# Reshaping a minibinder against a Bacillota general stress protein

The target is a general stress protein from Bacillota that contains an FMN-binding split barrel domain.

Target sequence: MISKAEAIMREAETAVIALIDEDGFPRASTISSLKTEGISHAWFATGLKSGKAQCIRLNNKAGLCYCDGSNNVTLMGTVEILTEPEIKKEMWVDWFINHFPGGAADPEYCILKFSTEKMVLWIDSGYEELSLK

Starting minibinder, 65 residues: VPPSPGSFADEQRERFNRRMASMERVFKKNGFTNDALIRFVFGEDLPGEDAAALEARILAALAAD

Here is the predicted structure of the unmutated complex.
Amino acid sequence: MISKAEAIMREAETAVIALIDEDGFPRASTISSLKTEGISHAWFATGLKSGKAQCIRLNNKAGLCYCDGSNNVTLMGTVEILTEPEIKKEMWVDWFINHFPGGAADPEYCILKFSTEKMVLWIDSGYEELSLK
Amino acid sequence: VPPSPGSFADEQRERFNRRMASMERVFKKNGFTNDALIRFVFGEDLPGEDAAALEARILAALAAD
């Protein structure tokens, strides 16, 4: 079941990320997937002034949802906003110049790293809950 | 040990670039703006008064392609 969850995440173009807004409401919205590392980590890019980055600075608890029509991968964990120059350079894709004209060093460009703590899987009619601690 | 050709980072970048090219084509075909594409990719607020409706149209167009 884990292997199929990893494949679903790897193949997804877009994830749904759930964040806690300034009023305490869950805010679920989409973001394009940049990179995944099994079920343990998911990586995205956004602007430091984005609504997502603002939510994360207030409360770093988050959820991710990946769906392929028949299956659902739900992850619960935390998000880090990463601005270290070497991480930004490593994760930089040339297409990002369309939004971040300063390149990998653009002060508005940041990386989001989601770290999984728990998961709920609905895969091939099976149901499983797992904690990674 | 440095990764060989086809390293994880290079492969991920190539996959992302292919997704962007496909998405750009879908956006042009459906008349979505470049600003909407950029904001959609980075998960930032979409333009206009009804951002939720625009997002739904974008997702539907991507699924149909």

Every structure and binding outcome here comes from computation, and none has been measured.

The site includes a hydrophobic patch formed by target Leu34, Val93, Trp95, Phe96 and Phe100, which the binder's first and second helices cover. The first helix also runs past target Arg10, Glu11 and Glu13. The loop after the second helix lies against target Gly47, Ser50 and His99, and the third helix reaches target Thr30.

Each mutant is built on the running best and compared with it, beginning with the starting design.

## The aromatic patch and the adjoining loop

The first mutant changes binder Phe16 to Met. The phenylalanine projects from the first helix and rests against target Leu34, Val93 and Phe96. Predicted binding is reduced, and the complex cannot be modelled reliably enough to read new contacts. Methionine is also hydrophobic, but its flexible chain probably fills this space less well than a broad, rigid ring.

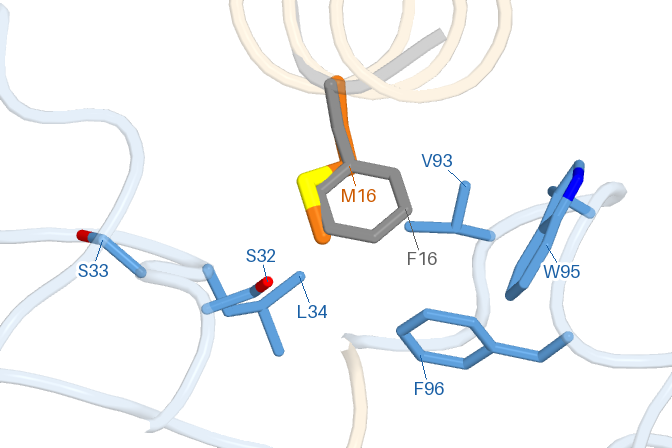
Binder Phe16 to Met, with the old side chain in gray, the new one in orange, and target residues including Leu34, Val93 and Phe96 in blue. Here and below, any dashes link polar atoms that lie close in one sampled model; the text goes by what most predictions agree on, which may be fewer bonds.

Next comes Glu44 to Gln, in the binder's loop. The glutamate hydrogen bonds to the backbone of target Gly47 and to target His99, and lies against target Ser50. The substitution is predicted to weaken binding, and the binder's placement becomes uncertain. Since glutamine has nearly the same shape, the loss suggests that the site prefers a charged carboxylate, with two oxygens that accept hydrogen bonds.

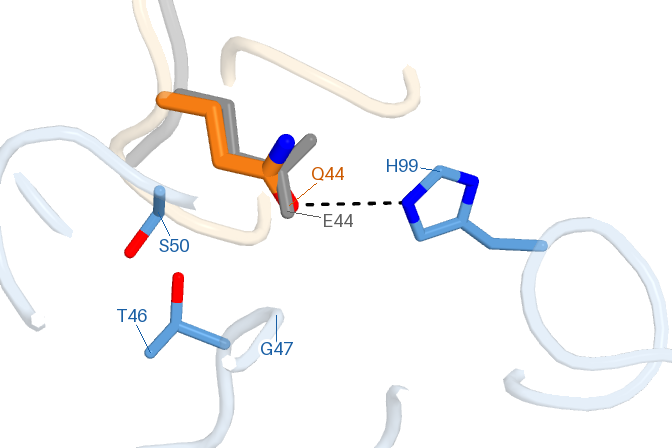
Binder Glu44 to Gln beside target Thr46, Gly47, Ser50 and His99.

A double mutant combines binder Phe16 to Ser with Phe42 to Thr. Phe16 covers target Leu34, Val93 and Phe96. Phe42, at the end of the second helix, nestles among target Ala45, Thr46, Trp95, Phe96, His99 and Phe100. The pair is far inferior by the score and yields no dependable bound structure. Two small polar side chains probably leave much of the hydrophobic surface uncovered, although their shares of the loss cannot be separated.

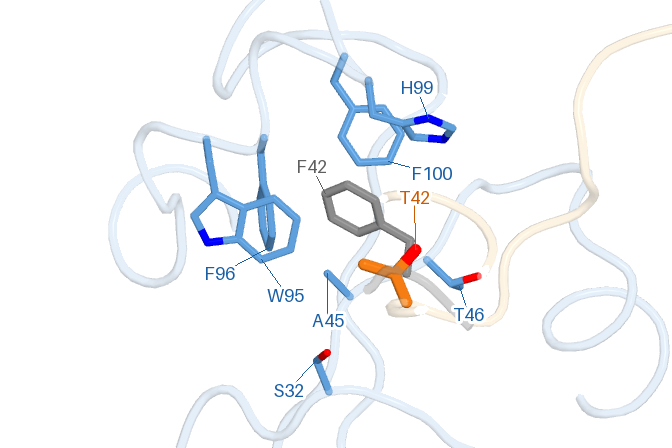
Binder Phe42 to Thr among target Ala45, Thr46, Trp95, Phe96, His99 and Phe100.

Another mutant pairs binder Val41 to Ile with Glu44 to Arg. Val41, in the second helix, touches target Ser32 and Trp95 and hydrogen bonds to that serine through its backbone, while Glu44 links target Gly47 and His99. The modelled interface deteriorates sharply, leaving no trustworthy contacts to inspect. Isoleucine adds one carbon and arginine reverses a charge, so the latter is the likelier cause, but this mutant alone cannot establish that.

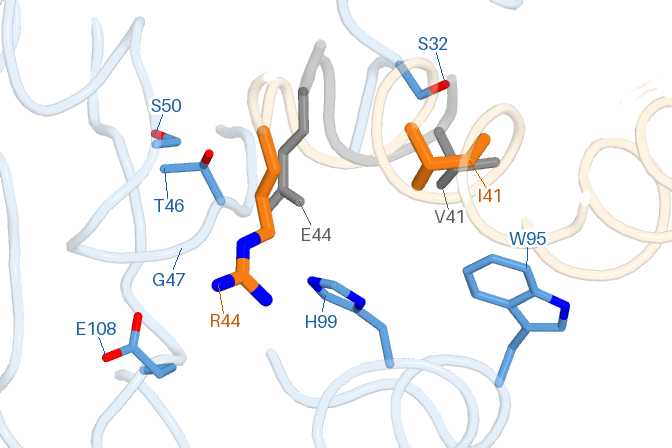
Binder Val41 to Ile and Glu44 to Arg near target Ser32, Gly47, Trp95 and His99.

## Around target Thr30, Thr46 and His99

In the binder's third helix, the substitution Leu59 to Asn replaces a side chain that only grazes target Thr30. Predicted binding is essentially unchanged, and the starting design remains the running best. Asparagine makes equally slight contact. Elsewhere, binder Glu55 gains a hydrogen bond to the backbone of target Thr30, and binder Arg19 loses one to target Ala12. Position 59 seems too peripheral for its polarity to matter much.

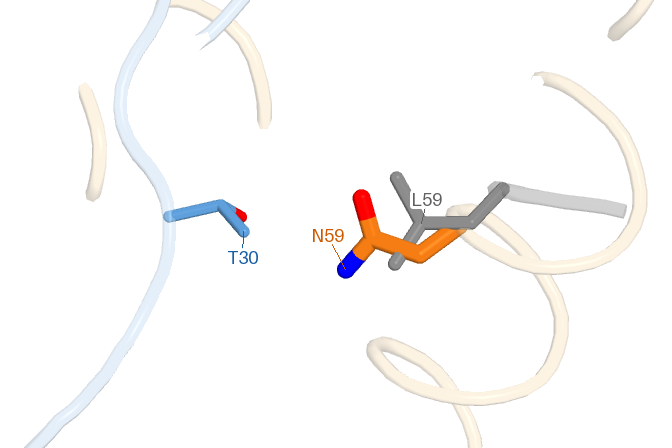
Binder Leu59 to Asn next to target Thr30.

Binder Glu44 to Arg is now tested alone, replacing the hydrogen-bond partner of target Gly47 and His99. Predicted binding is greatly reduced, with no reliable placement of the binder. Arginine is thus sufficient for a large loss, probably because it is bulky and donates hydrogen bonds where acceptors are needed. The separate effect of binder Val41 to Ile remains unknown.

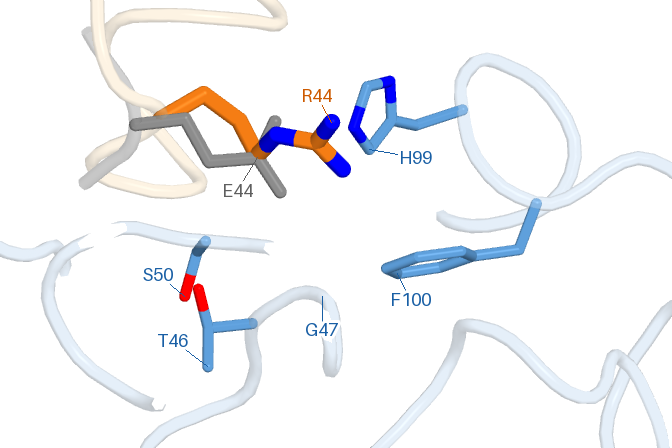
Binder Glu44 to Arg with target Thr46, Gly47, Ser50, His99 and Phe100.

Changing binder Phe42 to Tyr adds a hydroxyl to the ring enclosed by target Ala45, Thr46, Trp95, Phe96, His99 and Phe100. This is predicted to weaken binding severely, and the model settles on no convincing complex. A plausible reading is that the pocket has neither room for the extra oxygen nor a well-placed partner to compensate for its removal from water.

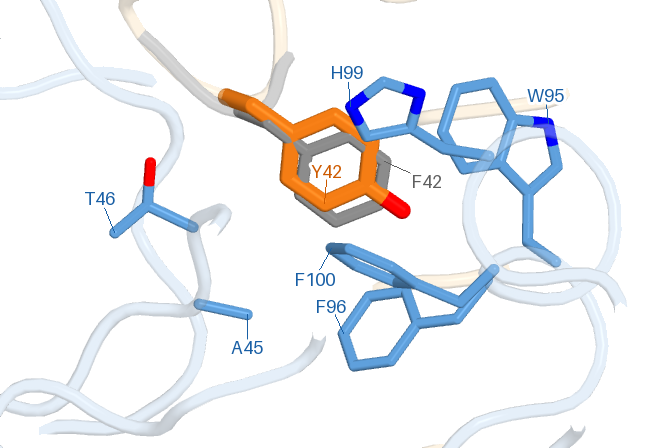
Binder Phe42 to Tyr amid target Ala45, Thr46, Trp95, Phe96, His99 and Phe100.

## The binder's N-terminus and acidic side chains

Near the binder's N-terminus, Pro2 to Ser alters a residue with no persistent target contact. The mutant is about level by the score and is not kept. Serine finds no lasting partner either, which probably explains the indifference.

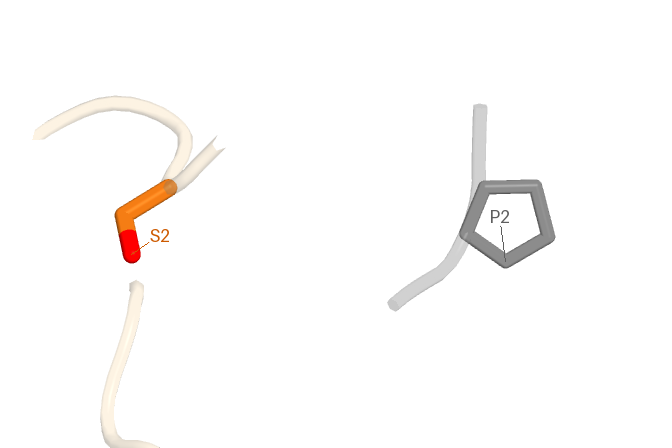
Binder Pro2 to Ser, with the old binder laid onto the new pose and no target residue near enough to draw.

The substitution Glu24 to Val, in the binder's first helix, replaces a side chain that hydrogen bonds to target Trp95. Predicted binding is about the same, so the glutamate stays. Valine has no regular contact with the target, and binder Val41 loses a hydrogen bond to target Ser32. However, binder Ser7, Phe8 and Phe16 gain contacts with target Lys35, Glu90 and Ser33, respectively. Either these compensate, or the bond to the tryptophan contributes little.

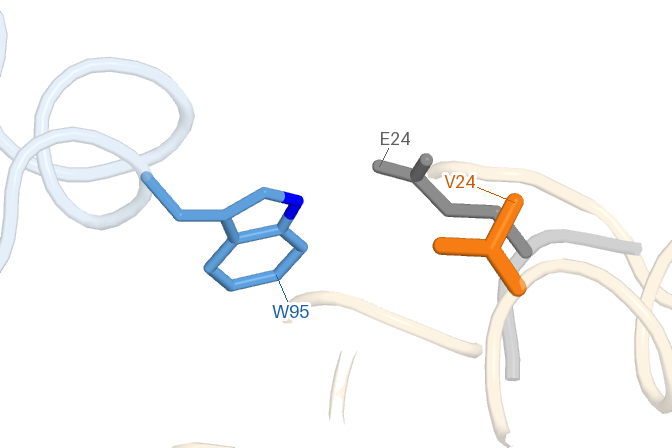
Binder Glu24 to Val beside target Trp95.

Back in the loop, binder Glu44 to Ser shortens the side chain that reaches target Gly47, Ser50 and His99. The modelled interface deteriorates markedly, and the bound arrangement is unresolved. Serine can hydrogen bond but is probably too short to span these partners. Taken with glutamine and arginine, it suggests that both reach and negative charge matter here.

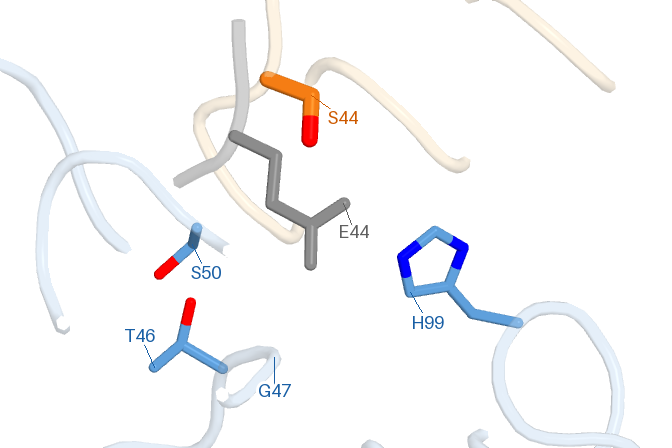
Binder Glu44 to Ser near target Thr46, Gly47, Ser50 and His99.

## The helices facing target Glu13 and Trp95

The next mutant changes binder Ser22 to Arg, at a first-helix position where serine has no consistent contact with the target. Predicted binding is improved, and this mutant becomes the running best. Arg22 forms a salt bridge with target Glu13, which binder Met23 now also touches. Binder Gln12 gains a hydrogen bond to the backbone of target Thr36, while binder Arg19 trades one with target Ser33 for one with target Glu11. The likely benefit is a long, positive side chain reaching an acid that serine could not.

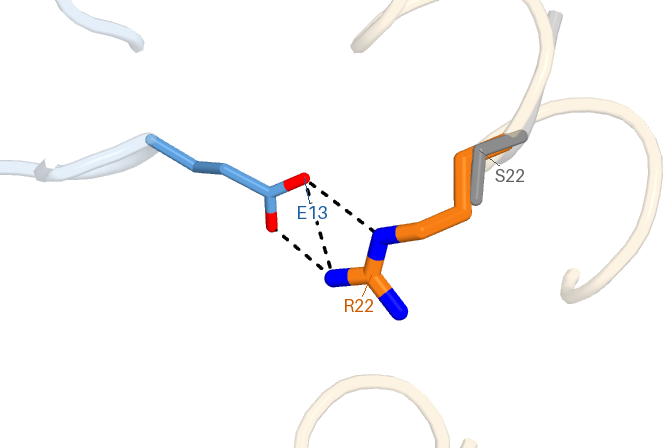
Binder Ser22 to Arg with target Glu13.

With Arg22 in place, binder Leu37 to Val is combined with Ile38 to His in the second helix. The leucine leans on target Trp95, and the isoleucine on target Asn98 and His99. The combination is inferior by the score. Val37 still meets the tryptophan, and His38 touches all three target residues and hydrogen bonds to the backbone of Asn98. Farther away, binder Arg19 loses its bonds to the backbone of target Arg10, Glu11 and Ala12. Those losses, or a less hydrophobic covering of the patch, may outweigh the new bond, but neither substitution can be singled out.

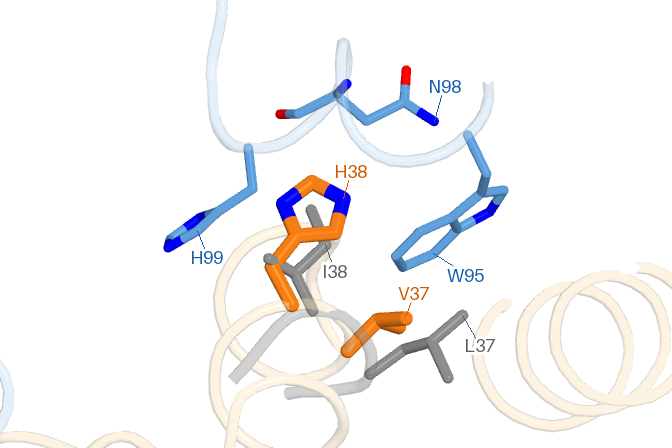
Binder Leu37 to Val and Ile38 to His against target Trp95, Asn98 and His99.

Binder Arg22 to Glu reverses the charge of the residue paired with target Glu13. The change is predicted to weaken binding. Glu22 scarcely meets that target glutamate, and binder Met23 loses its contact there too. The missing salt bridge, perhaps with repulsion between the two acids, is the probable cause.

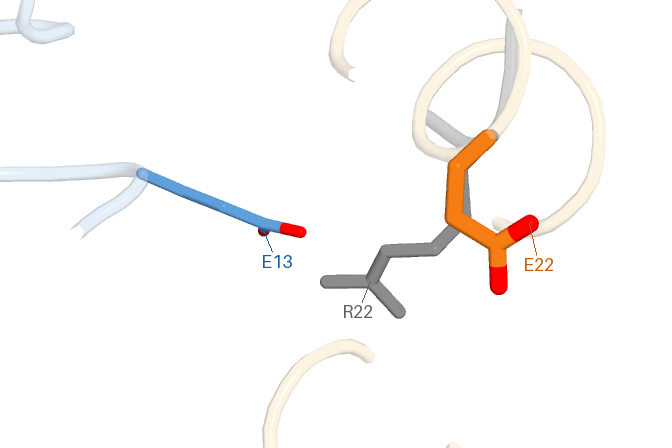
Binder Arg22 to Glu opposite target Glu13.

## From the N-terminal loop along the first helix

Binder Pro3 to Phe and Met20 to Ile are introduced together. In the running best, the proline lies against target Trp43 and Glu90, and the methionine against target Trp95. The modelled interface improves, and both substitutions join Arg22 in the running best. Phe3 contacts target Glu90 and Met91, Ile20 stays on target Trp95, and binder Ile38 now reaches that tryptophan as well. A stiffer, branched side chain may tighten the packing there, or the new ring may add useful surface, but the gain can only be assigned to the pair.

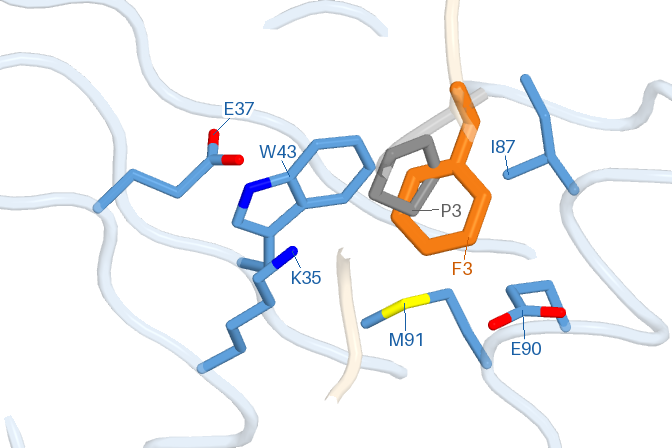
Binder Pro3 to Phe, with target residues including Trp43, Glu90 and Met91.

On this background, binder Arg22 to Asn puts a short, neutral amide in place of the salt-bridge partner of target Glu13. Predicted binding is reduced. Asparagine only brushes the glutamate, and new contacts from binder Arg19, Phe40 and Leu59 to target Ser33, Thr14 and Thr30, respectively, do not make up the difference. Serine, glutamate and asparagine all trail arginine, suggesting that the position needs length and positive charge.

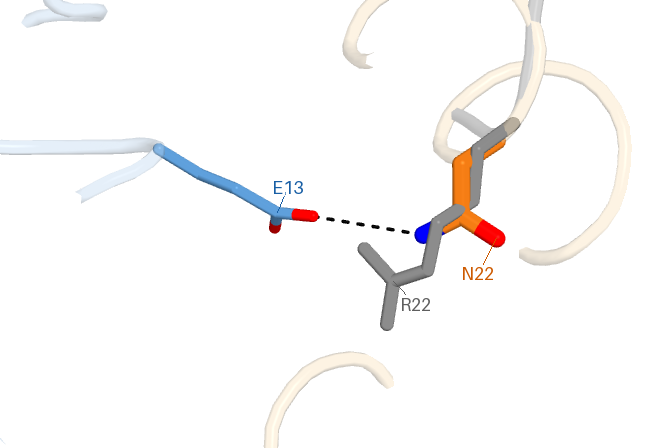
Binder Arg22 to Asn alongside target Glu13.

One helical turn away, binder Arg19 to Ser replaces a side chain that hydrogen bonds to the backbone of target Arg10, Glu11 and Ala12 and rests on target Glu13. The mutant is superior by the score and becomes the running best. Ser19 touches target Glu13 and hydrogen bonds to it. Binder Arg15 now bonds to the backbone of target Ala12 and Ser33. It gives up a salt bridge with target Glu11, though still lying against it, and no longer sits close to the like charge of target Arg10. The smaller serine probably frees room for Arg15 to take over the backbone site, easing a crowd of positive charges.

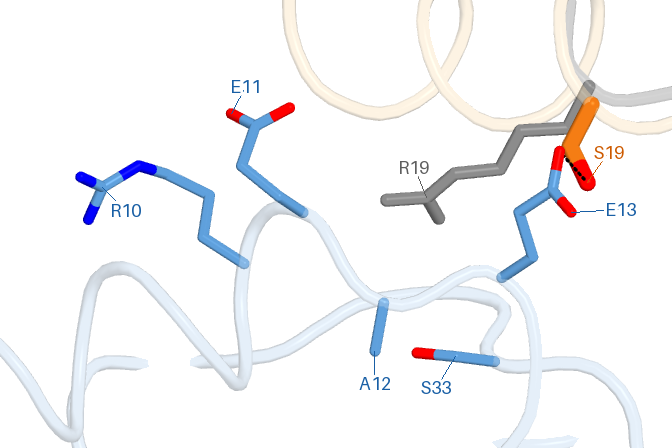
Binder Arg19 to Ser near target Arg10, Glu11, Ala12, Glu13 and Ser33.

## The whole interface

The best design overall carries Pro3 to Phe, Arg19 to Ser, Met20 to Ile and Ser22 to Arg. Its predicted binding is greatly improved over the start, and its interface is modelled with confidence.

Final sequence: VPFSPGSFADEQRERFNRSIARMERVFKKNGFTNDALIRFVFGEDLPGEDAAALEARILAALAAD

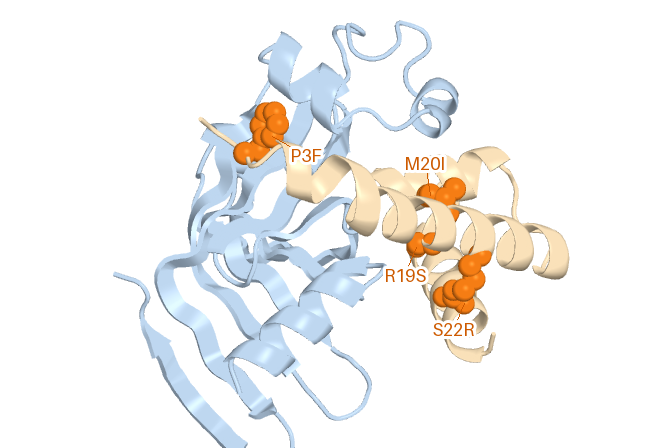
The final complex, with the target in pale blue, the binder in pale orange and the side chains that differ from the start as orange spheres.

The predictions favor phenylalanine at binder positions 16 and 42 to cover the hydrophobic patch, and glutamate at 44 to link target Gly47 and His99. They disfavor even conservative replacements there, namely Met16, Tyr42 and Gln44, and strongly disfavor arginine or serine at 44.

Around target Trp95, the preferred design has aliphatic side chains at binder positions 20, 37, 38 and 41. Binder Ile20 is supported only together with Phe3, and Val37 with His38 is a combination to avoid. Binder positions 2, 24 and 59 tolerate the one substitution tried at each.

Facing target Glu13, the predictions favor a long, positive side chain at binder position 22 over a short or acidic one. At position 19 they prefer a small hydrogen-bonding residue, apparently because it leaves binder Arg15 room to engage the target's backbone.